# Side-chain changes at the interface of a minibinder and a winged helix protein

## The starting interface

The starting design is a minibinder of 94 residues that lies against its target, a winged helix DNA-binding domain-containing protein from *Acidithiobacillus*, mainly through its first two helices.

Target sequence: MQFTLPEIDNLIHAPIRLAVMTVLNEVEWADFKWLQDITQASDGNLASHLRTLENARYIQVDKTFQGRRPQTRYAISDLGRSAYLHYLSEMDSFLTRKGNARQ

Starting design: DRDDDDDDRERERREEEMQFLLLVLILVARRNGIPRDTIKFLIKLLFQAFRRPPPDRDDRYDFFMDGLSKVIDNPDALDFFEDLFEFFFELFRQ

Structure prediction before any mutation:
């Protein structure tokens, strides 16, 4: 399509993964339930997207304990934050050029 | 029997619409300094609108725009969002 952006990070350019990266950029750590509440995704669907981001090293997964209970938590990595901000910068520049053409 | 190709094509269009609206939401919110808890709420609202969509595209957009208007006070920001949304809605018309 002539409206498709030419250079996009397909690891981020998906609704659930973009949303996950966006909210993890704002917090230090989040657990699965917190991310699931925001994305409205099924257990398997969210887990698959998180694994994709972990395999790319865009997020970190920490397995720890809160008292005696095992707890898995997620955080954006430095690599992931750089990729996310670059993705937003590319998209913002594209949309700004389109919007500014009317000023 | 349903036509599986038409169902897949409709799902892909909804996902494209969702991706675009999410991106615009994030970029506009960052430009306007929208608080992060408000951004999180709007992201959830957008996923809720697309998880159980109304019968047509206009109802999904009305649901989202109604929620947006309740948390964004700046009328110029709302007008910008509406103009941009309408522009891209026309581009995705079949």
């Amino acid at each position: 399509m002539q409206f498709t952006l030419p250079e996009i990070d397909n690891l981020i350019h998906a609704p659930i993964r973009l949303a996950v990266m966006t909210v993890l950029n704002e917090v230090e750590w989040a657990d699965f339930k917190w991310l699931q509440d925001i994305t409205q995704a099924s257990d398997g669907n969210l887990a698959s997207h998180l694994r994709t981001l972990e395999n790319a090293r865009y997020i970190q997964v920490d397995k720890t304990f809160q008292g005696r209970r095992p707890q898995t938590r997620y955080a954006i990595s430095d690599l992931g934050r750089s990729a996310y901000l670059h993705y937003l910068s590319e998209m913002d520049s594209f949309l700004t050029r389109k919007g500014n053409a009317r000023q | 029997d349903r036509d599986d190709d038409d169902d897949d094509r409709e799902r892909e269009r909804r996902e494209e619409e969702m991706q675009f609206l999410l991106l615009v939401l994030i970029l506009v919110a960052r430009r306007n300094g929208i608080p992060r808890d408000t951004i999180k709420f709007l992201i959830k609202l957008l996923f809720q609108a697309f998880r159980r969509p109304p019968p047509d595209r206009d109802d999904r957009y009305d649901f989202f725009m109604d929620g947006l208007s309740k948390v964004i006070d700046n009328p110029d920001a709302l007008d910008f969002f509406e103009d941009l949304f309408e522009f891209f809605f026309e581009l995705f018309r079949q």

The binder's first helix runs from the target's His13, Ala14 and Pro15 across a largely nonpolar surface formed by Leu18, Thr22, Leu88 and Met91. Its second helix covers the target's Trp34 and Ile38, with basic side chains near Glu26, Asp37 and Gln40.

All structures and effects described here come from computation, not experiment. Each step alters the parent, meaning the best design so far, and is judged against it. Changes always refer to binder residues.

## The two contact helices

In the first step, Phe20Tyr, Phe41Ala and Glu90Ala improve predicted binding. None of the original side chains has a steady contact with the target, and afterwards only binder Tyr20, on the first helix, grazes the target's Leu95. So small a difference at the interface does not explain the gain. All three changes pass into the new parent.

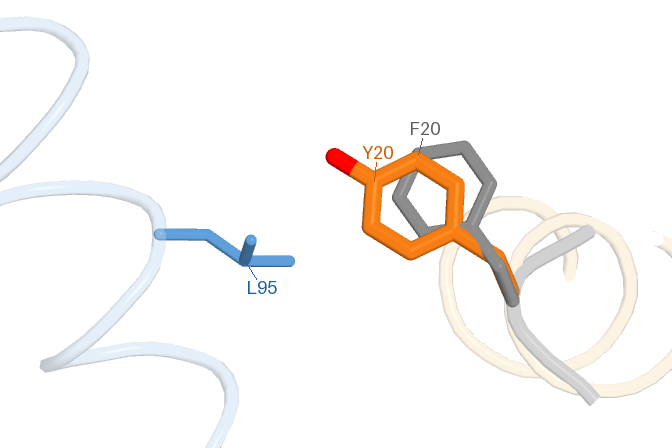
Phe20Tyr near target Leu95, with the old side chain in gray, the new one in orange and target residues in blue. Here and below, any dashes link polar atoms that lie close in one sampled model; a bond that most other predictions lack is treated as absent in the text.

For modelled binding, Gln19Gly, Leu23Trp, Ile26Trp and Arg36Lys are very harmful, and the variant cannot be placed reliably on the target. In the parent, binder Leu23 rests on target Met91, and Ile26 sits among target Leu18, Thr22 and Leu88. Tryptophans may be too large for these sites, while glycine removes the side chain that lay against target His13, Ala14 and Pro15. The parent is retained.

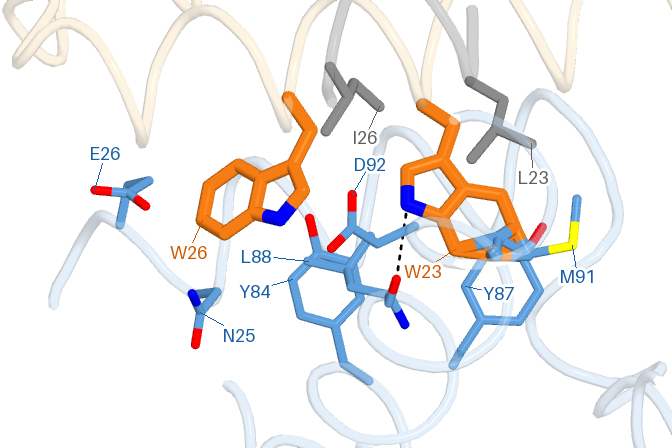
Leu23Trp and Ile26Trp, with target residues including Tyr84, Leu88 and Met91.

Gln19Asp, Lys40Ile, Phe47Trp and Arg51Gln push predicted binding sharply downward, again leaving no trustworthy model of the complex. Binder Phe47, on the second helix, had occupied a site lined by target Pro15, Ile16, Ala19, Thr39 and Gln40, and Arg51 had hydrogen-bonded to the backbone of that Gln40. A larger ring may fit poorly, and a charge at position 19 may be costly to bury. None of the changes is kept.

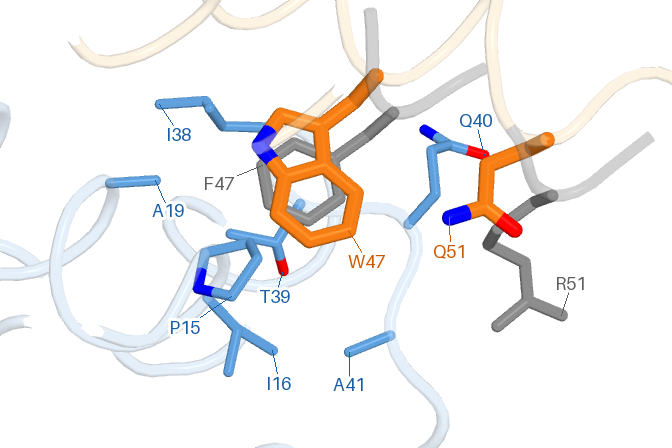
Phe47Trp and Arg51Gln, with target residues including Pro15, Ile16, Thr39 and Gln40.

With Gln19Leu, Arg31Glu, Phe47Leu and Gln48Lys, computed binding stays about where it was. Binder Leu19 covers the same target residues as the glutamine but gives up its hydrogen bonds to Tyr87 and the Ala14 backbone, while binder Leu23 gains contact with target Leu18. Glu31 replaces a salt bridge to target Asp92 with a like charge, Leu47 reaches only target Thr39, and Lys48 stays against target Gln40. Gains may be offsetting losses, and the parent stands.

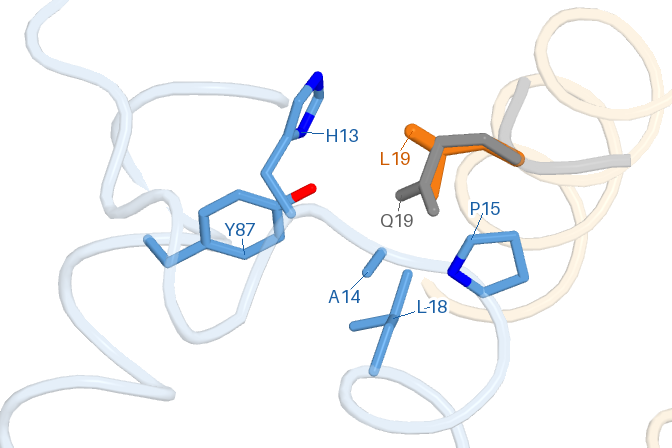
Gln19Leu, with target His13, Ala14, Pro15, Leu18 and Tyr87.

Met18Tyr, Tyr20Leu, Ile26Arg and Arg31His are strongly detrimental to predicted binding, and the variant's position on the target becomes uncertain. Binder Met18 had touched target Pro15, and Arg31 had paired with target Asp92. The likeliest difficulty is arginine at position 26, which would bring a charge between the target's Leu18 and Leu88, although the step does not isolate it. The variant is discarded.

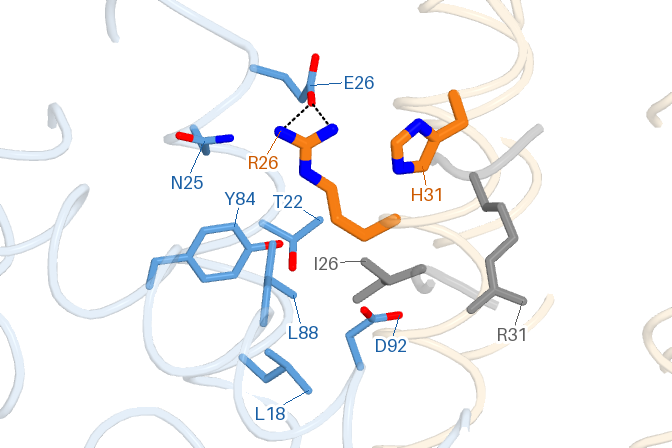
Ile26Arg and Arg31His, with target residues including Leu18, Thr22, Leu88 and Asp92.

Ile26Met, Leu27Gln, Phe47Tyr and Gln48Asp drive expected binding far down, with no dependable placement of the binder. Glutamine puts a polar group where binder Leu27 lay against target Leu88, Met91 and Asp92, and tyrosine adds a hydroxyl to the ring at the largely nonpolar site around target Pro15 and Ile16. Either could give up hydration without finding a partner. The parent is unchanged.

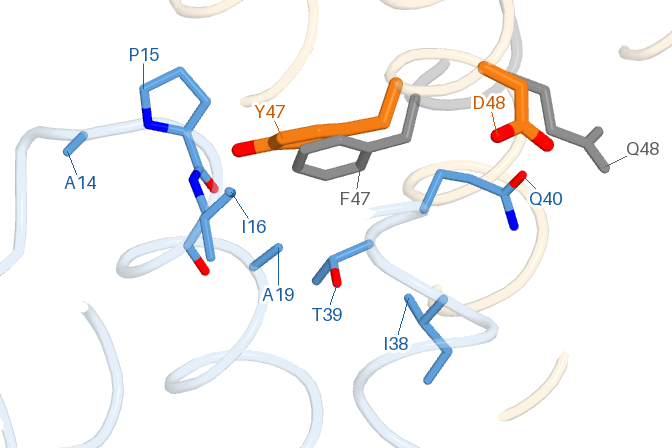
Phe47Tyr and Gln48Asp laid onto the parent's pose, with target residues including Pro15, Ile16 and Gln40.

## The patch around the target's His13 and Pro15

When Gln19Leu is combined with Leu45Ala and Arg60Ala, predicted binding worsens. Binder Leu19 again keeps its nonpolar contacts and loses the hydrogen bonds, and Leu23 again reaches target Leu18. Binder positions 45 and 60 have no steady target contact before or after, so any effect of the alanines is presumably indirect, perhaps through the fold. These changes are not carried forward.

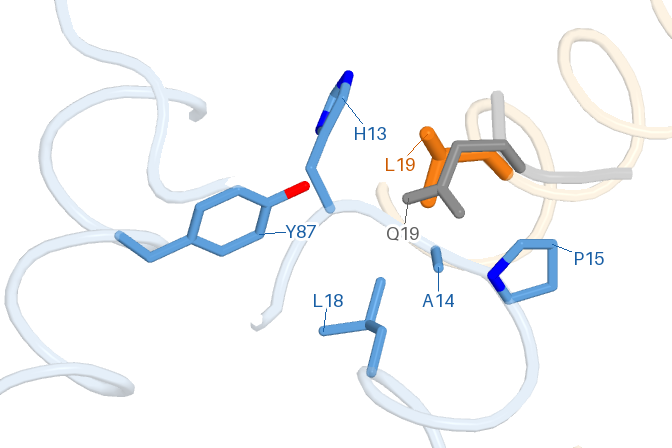
Gln19Leu, with target His13, Ala14, Pro15, Leu18 and Tyr87.

For computed binding, Gln19His, Leu27Phe, Arg31Gln and Phe47Asp are severely damaging, and no reliable complex emerges. Rigid rings replace the binder side chains beside target His13 and Leu88, and the salt bridge to target Asp92 is no longer possible. Aspartate at position 47 seems especially ill suited, as it offers a small, charged group to a site that held a phenyl ring. The parent remains.

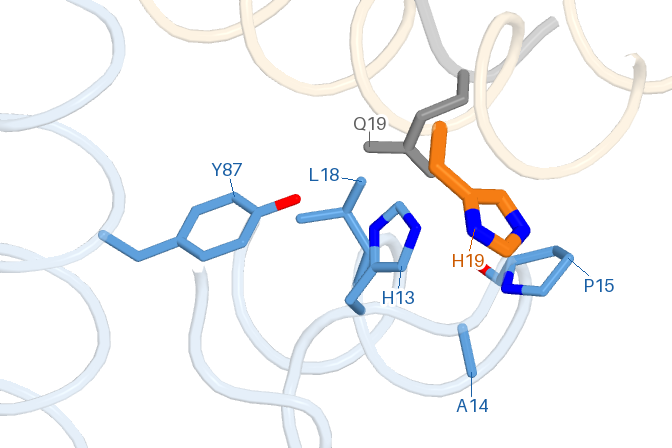
Gln19His, with target His13, Ala14, Pro15, Leu18 and Tyr87.

Gln19Leu, Leu23Phe, Ile26Leu and Arg51Val lower predicted binding greatly and leave the binder's placement unresolved. Leucine at position 19 has been accommodated before, so suspicion falls on the other changes. Phenylalanine may crowd target Met91, leucine alters the branching of the side chain facing target Thr22, and valine cannot make arginine's hydrogen bond to the backbone of target Gln40. The variant is set aside.

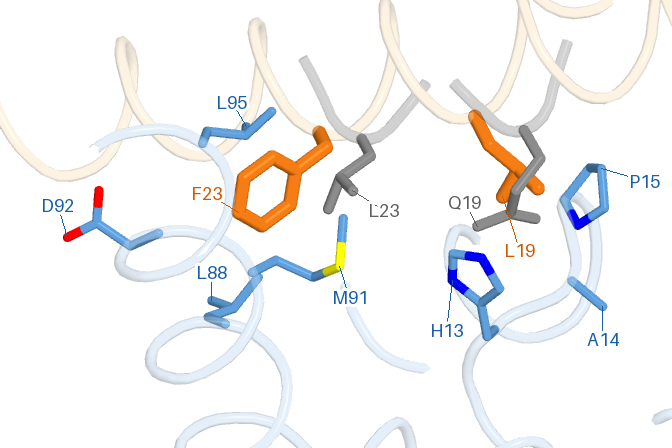
Gln19Leu and Leu23Phe, with target residues including His13, Pro15, Met91 and Leu95.

With Gln19Leu, Leu23Thr, Lys40Ile and Gln48Arg, modelled binding improves. Binder Leu19 covers target His13, Ala14 and Pro15, the smaller Thr23 still meets Met91, and Arg48 lies against Gln40. Ile40 takes over the lysine's contacts with target Trp34 and Ile38, plausibly a better match for these nonpolar residues. The gain comes even though binder Ile43 loses contact with target Ile38, and Phe47 with target Gln40. Leu19 and Ile40 have each appeared in poorer variants, so the credit belongs to the combination, which becomes the parent.

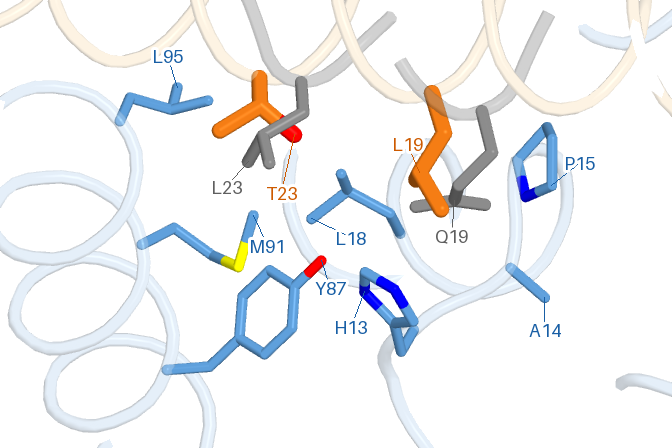
Gln19Leu and Leu23Thr, with target residues including His13, Pro15, Tyr87 and Met91.

Leu19Ser, Leu27Tyr, Arg30Tyr and Arg48Asn are very harmful to predicted binding. Binder Ser19 retains only target His13, Tyr27 leaves target Leu88 and Met91 for Asp92 and Leu95, Tyr30 loses target Leu88, and Asn48 scarcely reaches target Gln40. Hydrogen bonds form from Tyr27 to target Asp92 and from Thr23 to target Tyr87, and Tyr20 gains target His13 and Met91. These apparently cannot make up for uncovering Pro15 and Leu88, and the parent is kept.

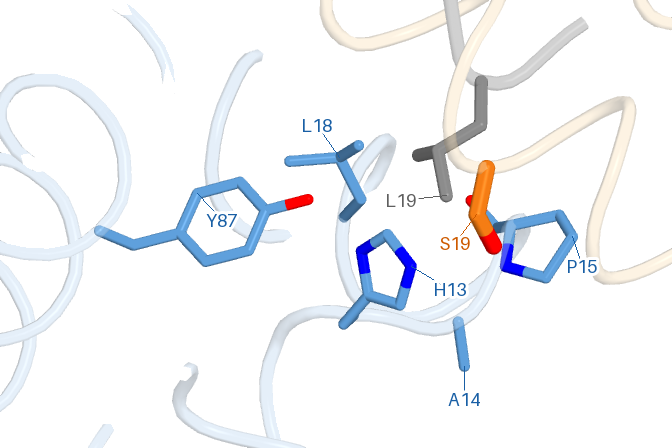
Leu19Ser, with target His13, Ala14, Pro15, Leu18 and Tyr87.

Glu16Asp, Leu19Glu and Phe47Tyr reduce expected binding steeply, and the complex cannot be modelled with confidence. Binder position 16 had no steady target contact, but Leu19 and Phe47 both touched target Pro15. A carboxylate and a hydroxyl around that nonpolar ring are a plausible cause, and all three changes are dropped.

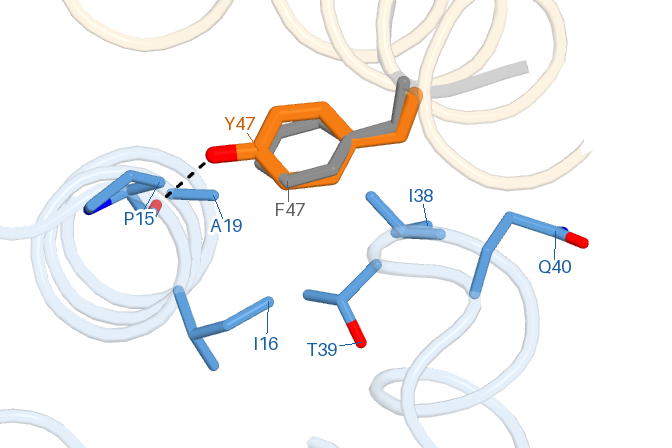
Phe47Tyr, with target residues including Pro15, Ile16, Ala19 and Thr39.

In the case of Leu19Met, Lys44Ile and Gln94Leu, predicted binding becomes much worse. Binder Met19 keeps the leucine's contacts and adds target Leu18, Ile40 gains target Val23, and Leu22 loses target Ala19. Position 94, at the binder's end, makes no steady contact. Ile44 still touches target Ile38 but forfeits the salt bridge to Asp37, the clearest loss, though it may not account for the whole decline. The parent stands.

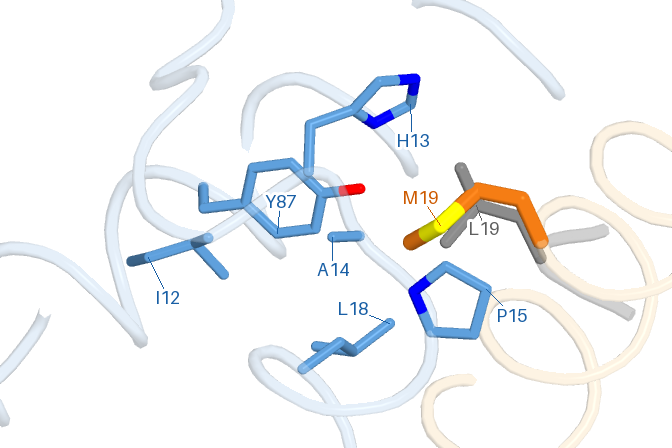
Leu19Met, with target residues including His13, Ala14, Pro15 and Leu18.

## The polar rim and its neighbours

Tyr20Asp, Arg36Asn, Arg48Asn and Gln94Glu are unfavourable for computed binding. Binder Asp20 loses target Leu95, and Asn36 still hydrogen-bonds to target Glu26 but no longer reaches Val27. Asn48 stays against target Gln40, Ile40 gains target Val23, and position 94 remains out of contact. The variant is also more negative, which may matter beside the target's Glu26 and Asp37. It is not retained.

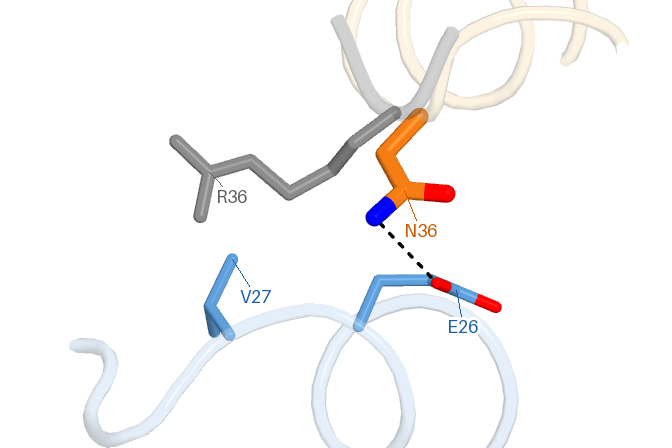
Arg36Asn, with target Glu26 and Val27.

Arg36Glu, Ile43Ser and Lys44Trp push predicted binding far downward, leaving the binder without a reliable placement. Glutamate would bring a like charge toward target Glu26, serine shortens the binder side chain that rested on target Thr22, and tryptophan cannot form a salt bridge with target Asp37. Any of these could weaken the second helix's hold, and the parent is unchanged.

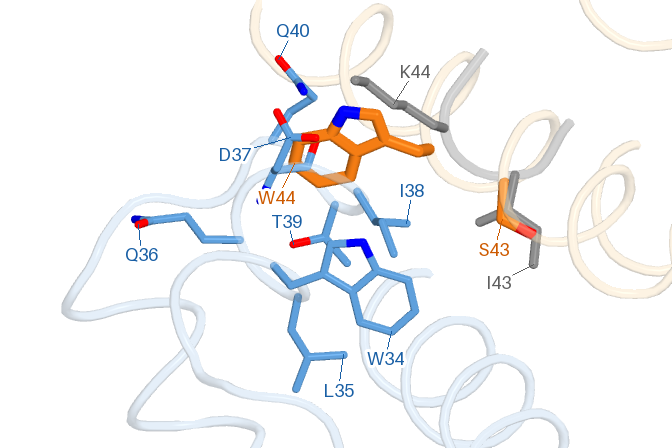
Lys44Trp and Ile43Ser laid onto the parent's pose, with target residues including Trp34, Asp37 and Ile38.

With Leu19Glu, Ile39Phe, Lys44Glu and Phe47Gly, modelled binding again falls greatly and no credible complex is obtained. Binder Ile39 had only brushed target Thr22, whereas the other positions had substantial roles. Glycine would empty the site beside target Ile16, and the glutamates would face target Pro15 and Asp37, the first nonpolar and the second repulsive. None is carried forward.

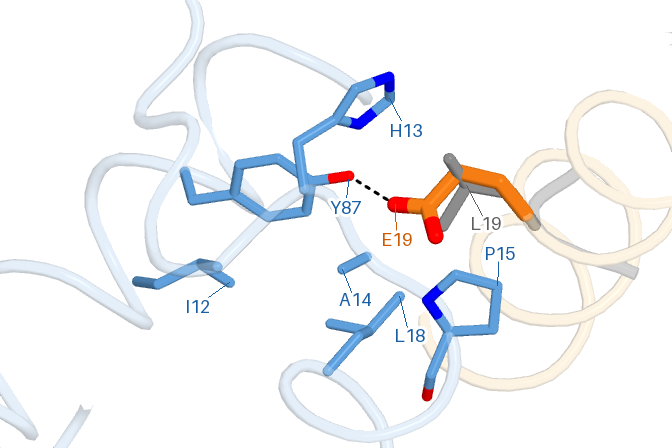
Leu19Glu, with target residues including His13, Ala14, Pro15 and Tyr87.

Met18Leu, Ile39Leu, Arg48Lys and Pro54Asp are beneficial for predicted binding. Binder Leu18 keeps target Pro15, Leu39 brushes target Thr22 and Glu26, Lys48 stays against target Gln40, and Asp54, in a loop, makes no steady contact. Binder Phe47 regains target Gln40, while Arg31 loses its salt bridge to target Asp92. These modest shifts do not clearly explain the improvement. All four changes are kept.

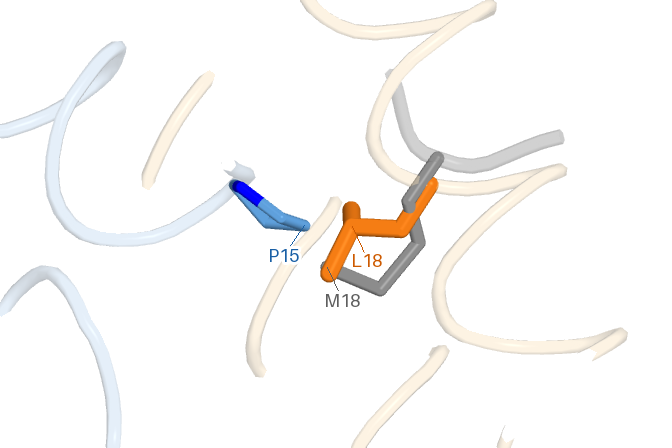
Met18Leu, with target Pro15.

## The interface as a whole

This last variant is the best overall, with a confidently modelled interface and far better predicted binding than the starting design. It carries Met18Leu, Gln19Leu, Phe20Tyr, Leu23Thr, Ile39Leu, Lys40Ile, Phe41Ala, Gln48Lys, Pro54Asp and Glu90Ala.

Final design: DRDDDDDDRERERREEELLYLLTVLILVARRNGIPRDTLIALIKLLFKAFRRPDPDRDDRYDFFMDGLSKVIDNPDALDFFEDLFEFFFALFRQ

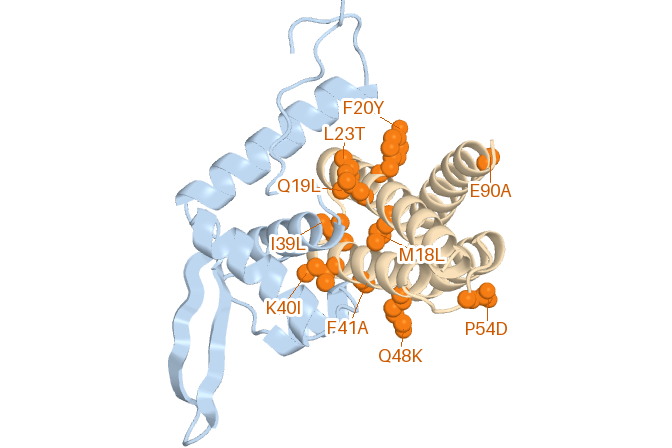
The final complex, with the target in pale blue, the binder in pale orange and side chains that differ from the start as orange spheres.

Because changes always came in groups, preferences at single positions remain inferences. The predictions favour a nonpolar centre, with binder Leu18, Leu19, Leu22 and Phe47 around target Pro15, Ile26 and Leu27 over target Leu88, Ile43 on target Thr22, and Ile40 against target Trp34 and Ile38. Compact threonine suits position 23, facing target Met91. At the rim they favour long, basic side chains: binder Arg36 by target Glu26, Lys44 by Asp37, and lysine or arginine at position 48, with Arg51, by Gln40. The salt bridge to target Asp92 appears dispensable.

The predictions argue against aromatic rings at binder positions 23 and 27, acidic or very small residues at 19 and 47, larger rings at 47, and loss of the positive charge at 44. They also favour leaving Ile26 in place, since every variant that replaced it, even with leucine, fared far worse.